# Reading a nanobody interface, variant by variant

The starting design is a 119-residue nanobody, modelled with its CDR loops and part of its framework against helices of bovine gamma-glutamylaminecyclotransferase.

Target: MPGPECKWSTTETGAPCGTDDSSGRLAPVFVYGTLKTGQPNHRVLLDGAHGRAAFRGRAHTLEPYPLVIAGEHNIPRLLNLPGRGHRVFGEVYEVDERMLRFLDEFESCPDMYQRTRLHVALEGVRGPLECFVYTTATYPPEWVHLPYLDDYDSQGKHGLRYNPRENR

Starting nanobody: QVQLQESGGGLVQAGGSLRLSCAASERISSFIAIGWYRQAPGKEREFVATILRSGSTFYADSVKGRFTISRDNAKNTVYLQMNSLKPEDTAVYYCAADGLRGGVFTQYWGQGTQVTVSS

Residues are numbered sequentially along each chain, not by an antibody scheme. Every structure and outcome here is a prediction, with no measured affinity behind it.

The binder's Ile32, Ala33, Leu52, Asp98 and Phe105 surround target Phe102. Its Arg53 and Ser54 engage target Glu105, while its Phe47 and Phe58 rest against target Arg98.

## 1. S54M, G103W, Q107K

Binder Ser54 hydrogen-bonds to target Glu105, Gly103's backbone bonds to target Tyr162, and Gln107 grazes target Asp47. What follows from S54M, G103W and Q107K?

Computed binding goes down, so the start is kept. Trp103 packs around target Pro110 and Lys107 pairs with target Asp47, but Met54 loses serine's side-chain hydrogen bond, which may outweigh those gains.

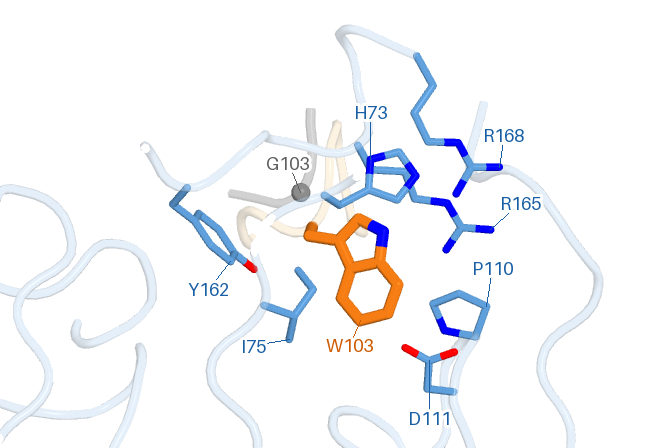
G103W, with the old residue gray, the new one orange, and target residues including Ile75, Pro110 and Tyr162 blue. Dashes in these pictures mark polar contacts in a single prediction; only those that persist from model to model count as bonds in the text.

## 2. L52F, V104I

Binder Leu52 lies against target Arg101, Phe102 and Glu105, while Val104 brushes target Pro40 and Asn41. How do the larger side chains of L52F and V104I fare?

The variant underperforms badly in silico and is dropped. It has no reliable modelled placement, so contacts cannot explain the result.

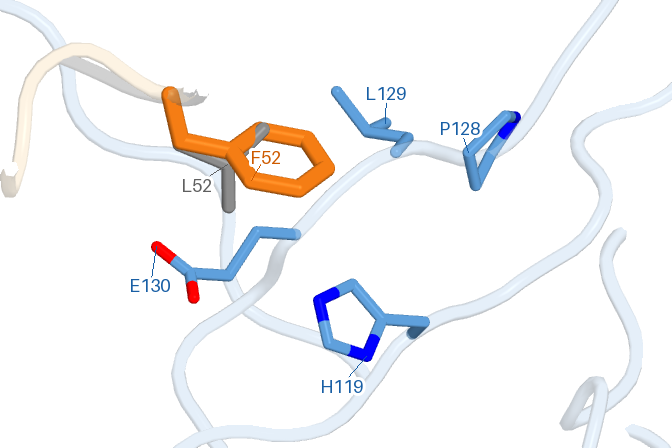
L52F near target His119, Pro128 and Leu129, with the old binder laid onto the new pose.

## 3. T50W, F58D, F105D

Binder Thr50 skims target Arg98, Phe58 meets target Arg98 and Arg101, and Phe105 nestles among target Arg43, Val44, His50 and Phe102. What do T50W, F58D and F105D do?

They are predicted to impair binding, and the start stands. Both aspartates form salt bridges with target arginines and Trp50 adds packing, but the pose shifts. Charge pairing probably cannot replace the lost aromatic surface.

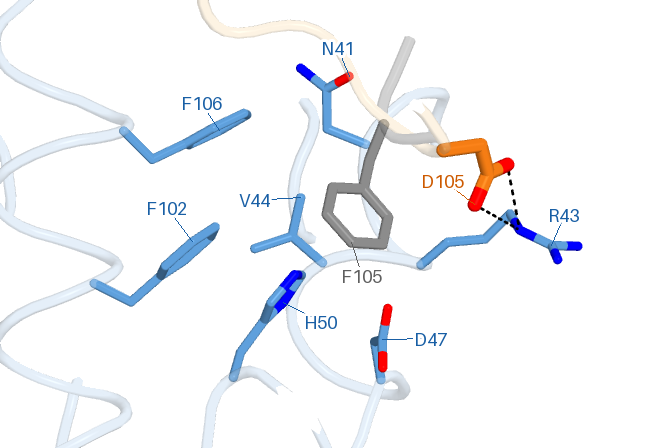
F105D among target Arg43, Val44, His50 and Phe102.

## 4. L52F, S56R, D98H

Binder Leu52 touches target Phe102, Ser56 has no steady partner, and Asp98 hydrogen-bonds to target His50. Where do L52F, S56R and D98H lead?

Computed binding goes up, making this the best design so far. In a shifted pose, Phe52 keeps leucine's partners, Arg56 takes over the salt bridge to target Glu105 from binder Arg53, and His98 contacts target Ala49, His50 and Phe102. Rings may suit this aromatic patch, though variant 2 suggests that Phe52's value depends on its companions.

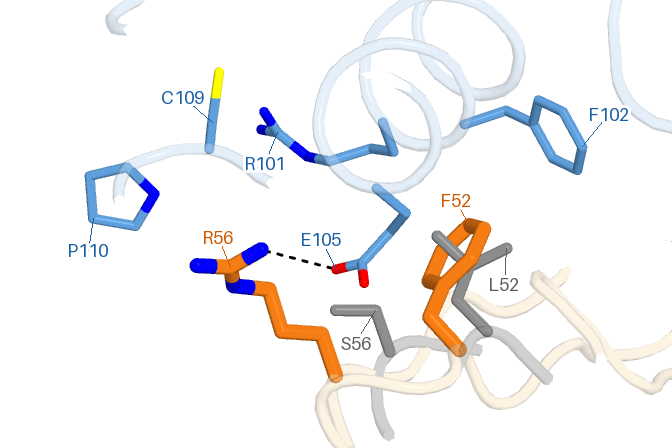
L52F and S56R beside target Arg101, Phe102 and Glu105.

## 5. F58Y, R101N

Binder Phe58 leans on target Glu97 and Arg98, and the binder's own Arg101 just reaches target Glu166. Do F58Y and R101N matter?

Predicted binding is about the same, and neither is kept. Tyr58 hydrogen-bonds to target Glu97, and Asn101's backbone to target Glu166. These bonds may merely replace ones to water.

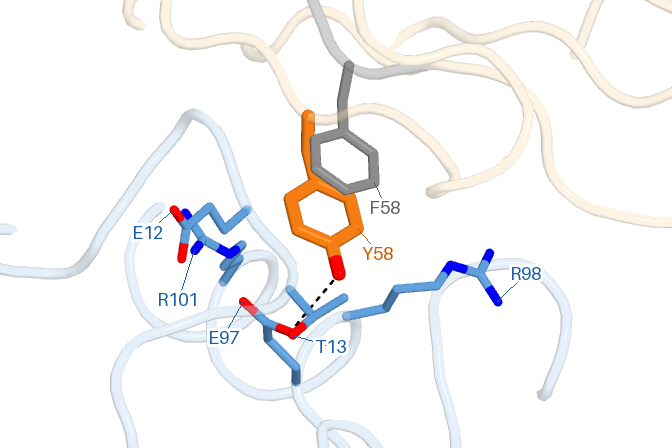
F58Y with target Glu97, Arg98 and Arg101.

## 6. R101D, G103F

Binder Arg101 grazes target Glu166, to which binder Gly103 now makes a backbone hydrogen bond. What comes of R101D and G103F?

The predicted effect is strongly negative, and both are discarded. No dependable pose emerges, so repulsion from target Glu166 and lost glycine flexibility are only guesses.

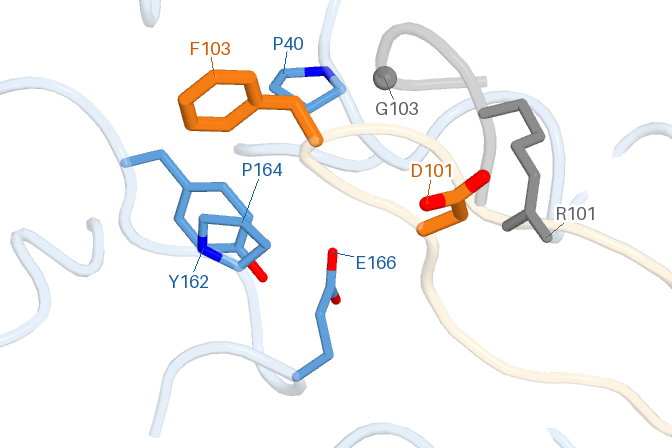
G103F and R101D near target Pro40, Tyr162 and Glu166.

## 7. F52L, Q107R

Binder Phe52 covers target Arg101, Phe102 and Glu105, while Gln107 hardly meets target Ala49. How does the design respond to F52L and Q107R?

Computed binding falls sharply, so neither stays. Arg107 pairs with target Asp47, but the pose shifts, and binder Leu52 and Ala33 no longer reach target Phe102. Losing that nonpolar packing is a likely cause.

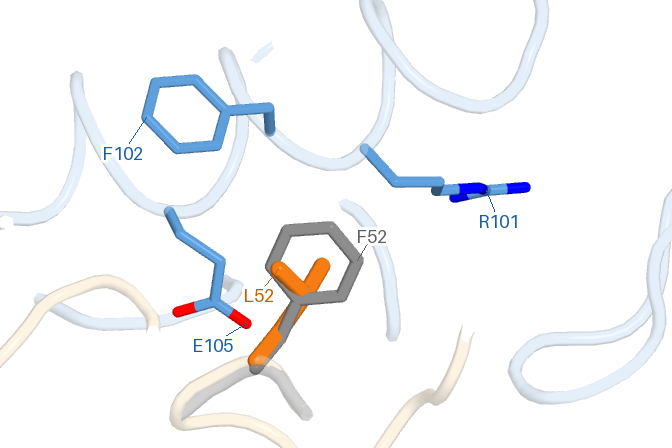
F52L by target Arg101, Phe102 and Glu105, with the old binder laid onto the new pose.

## 8. G102D, F105Y

Binder Gly102 bonds through its backbone to target Glu166, and Phe105 sits among target Arg43, Val44, His50 and Phe102. What about G102D and F105Y?

The variant slightly outperforms in silico and becomes the best design so far. Tyr105 keeps the ring's packing, hydrogen-bonds to target His50 and makes backbone bonds to target Asn41 and Arg43. Asp102 only brushes target Glu166. The hydroxyl plausibly helps, but its effect is not isolated.

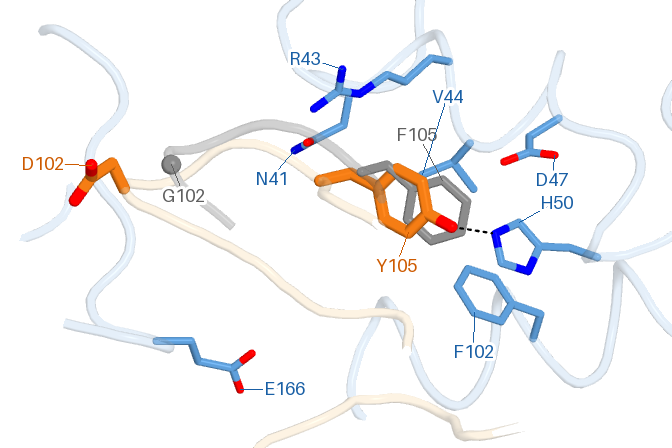
F105Y and G102D with target Arg43, His50, Phe102 and Glu166.

## 9. I32K, H98Y

Binder Ile32 contacts target Phe102, Glu105 and Phe106, and His98 adjoins target His50 and Phe102. What happens with I32K and H98Y?

The pair is predicted to impair binding severely and is set aside. The pose is too uncertain to interpret, though lysine may put charge in a nonpolar patch and tyrosine may crowd it.

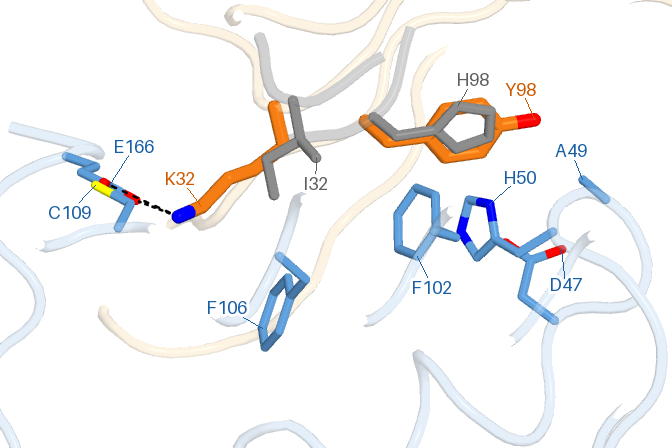
I32K and H98Y near target His50, Phe102 and Phe106.

## 10. S54Y, H98Q

Binder Ser54 bonds to target Glu105 through both backbone and hydroxyl, while His98 lies against target His50 and Phe102. How do S54Y and H98Q compare?

Computed binding drops steeply, and neither is retained. Gln98 keeps histidine's partners, but Tyr54 loses both bonds, and binder Ala33 leaves target Phe102. As with Met54, a bulky residue may fit poorly where serine sat.

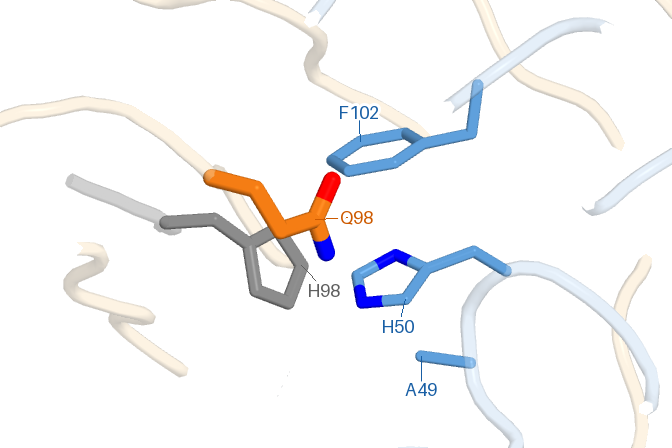
H98Q beside target Ala49, His50 and Phe102.

## 11. S30L, S54Y, Y105I

Binder Ser30 has no lasting contact, Ser54 holds target Glu105, and Tyr105 lies by target Val44 and His50. What is the effect of S30L, S54Y and Y105I?

This variant underperforms by a wide margin in silico and is dropped. The nanobody sits differently: Ile105 meets target Asp104 and Arg115, Tyr54 scarcely reaches target Glu105, and Leu30 stays free. Removing two anchors probably undoes the original fit.

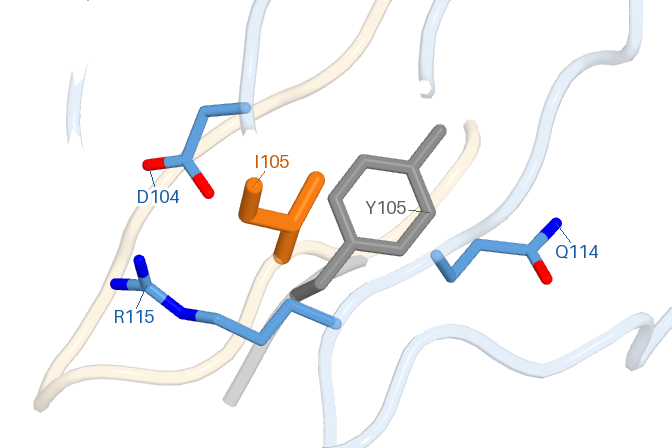
Y105I near target Asp104, Gln114 and Arg115, with the old binder laid onto the new pose.

## 12. F58Y, Y105S, Q107N

Binder Phe58 rests on target Glu97, Arg98 and Arg101, Tyr105 bonds to target His50, and Gln107 to target Asp47. What do F58Y, Y105S and Q107N bring?

Predicted binding barely moves, and none is adopted. Yet the pose is different, with Tyr58 on target Pro110, Ser105 bonded to target Gln114 and Arg115, and Asn107 to target Met112. New contacts may offset lost ones, so this says little about serine in the original site.

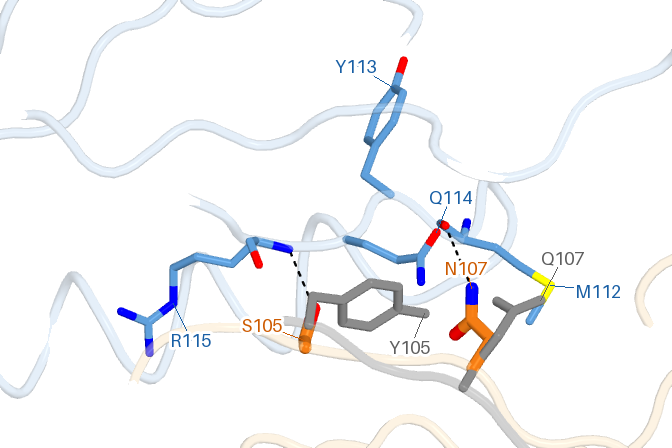
Y105S and Q107N along target Met112 to Arg115, with the old binder laid onto the new pose.

## 13. R101E, V104I

Binder Arg101 now lacks a steady partner, and Val104 skims target Pro40, Asn41 and Arg43. Do R101E and V104I change anything?

They are predicted to improve binding slightly, giving a new best design so far. Ile104 reaches target Tyr162, perhaps through its extra carbon, while Glu101 remains unpaired. Either replacement could contribute.

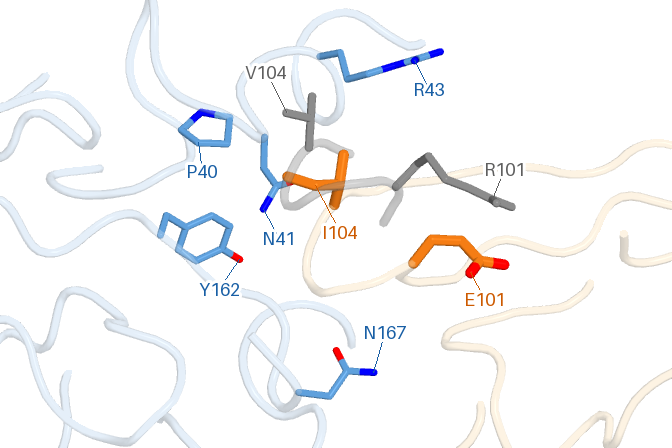
V104I and R101E near target Pro40, Asn41 and Tyr162.

## 14. G103Y, I104W

Binder Gly103 makes backbone bonds to target Asn41 and Tyr162, and Ile104 touches that same tyrosine. How do G103Y and I104W turn out?

The predicted effect is large and negative, so both are rejected. The new rings spread around target Tyr162, but binder Tyr105 loses target Phe102 and binder Phe58 loses target Arg101. Bulk at the rim may pry the centre loose.

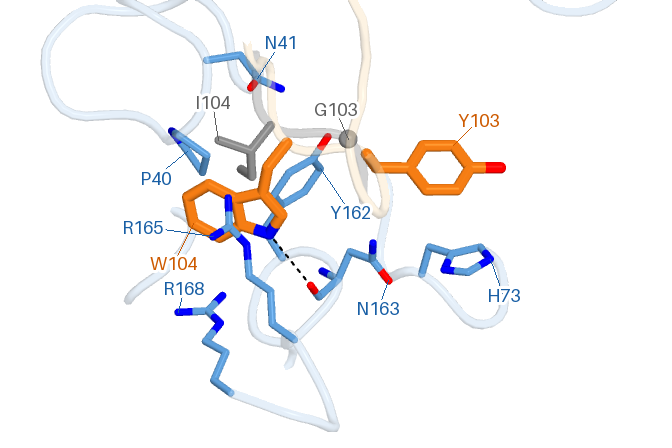
G103Y and I104W among target Pro40, His73, Tyr162 and Arg165.

## 15. F52Y, F58Y, Q107R

Binder Phe52 and Phe58 flank target Arg101, and Gln107 hydrogen-bonds to target Asp47. What results from F52Y, F58Y and Q107R?

Computed binding holds roughly level, and the best design so far stands. Tyr52 keeps the same partners, while Tyr58 bonds to target Ser9, Thr10 and Glu97. Arg107 pairs with target Asp47 but approaches target Arg43, so attraction and repulsion may cancel.

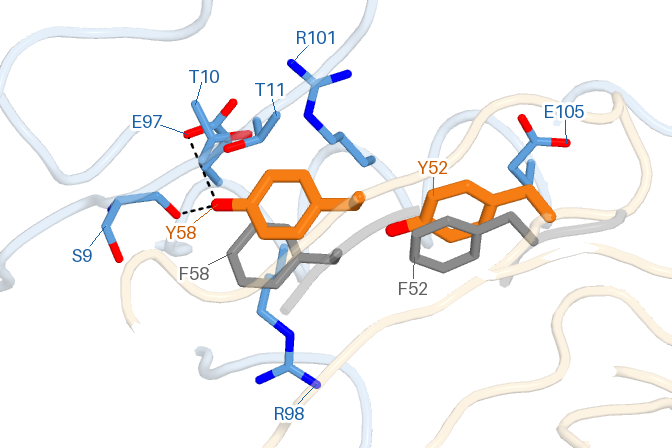
F58Y and F52Y with target Thr10, Glu97, Arg101 and Glu105.

## What this target wants

Variant 13 is the overall best and far outperforms the start in silico. It carries L52F, S56R, D98H, R101E, G102D, V104I and F105Y, and its interface is modelled with confidence.

Final nanobody: QVQLQESGGGLVQAGGSLRLSCAASERISSFIAIGWYRQAPGKEREFVATIFRSGRTFYADSVKGRFTISRDNAKNTVYLQMNSLKPEDTAVYYCAAHGLEDGIYTQYWGQGTQVTVSS

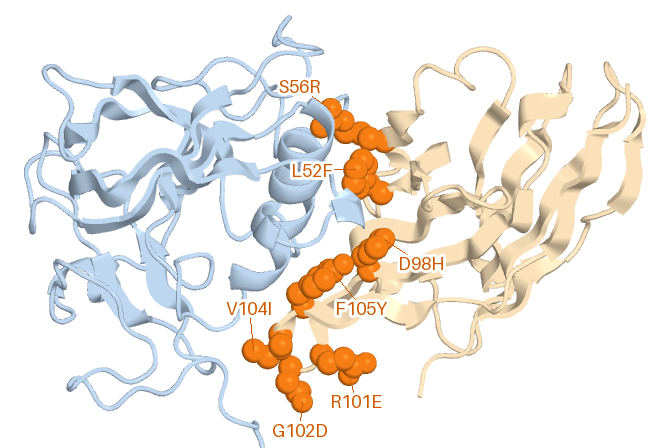
The final complex, with the target pale blue, the binder pale orange and side chains that differ from the start as orange spheres.

The predictions favor enclosing target Phe102 with binder Ile32, Ala33 and rings at positions 52, 98 and 105. Tyrosine suits 105, where it both packs and hydrogen-bonds to target Asp47 and His50. They also favor a small Ser54 facing target Glu105, phenylalanine or tyrosine at 58 against target Arg98, and a moderate nonpolar side chain at 104.

Because replacements come in groups, the cautions are inferences: avoid bulk at binder positions 54 and 103, charge at 32 and 105, and new salt bridges or rim contacts that cost packing on target Phe102.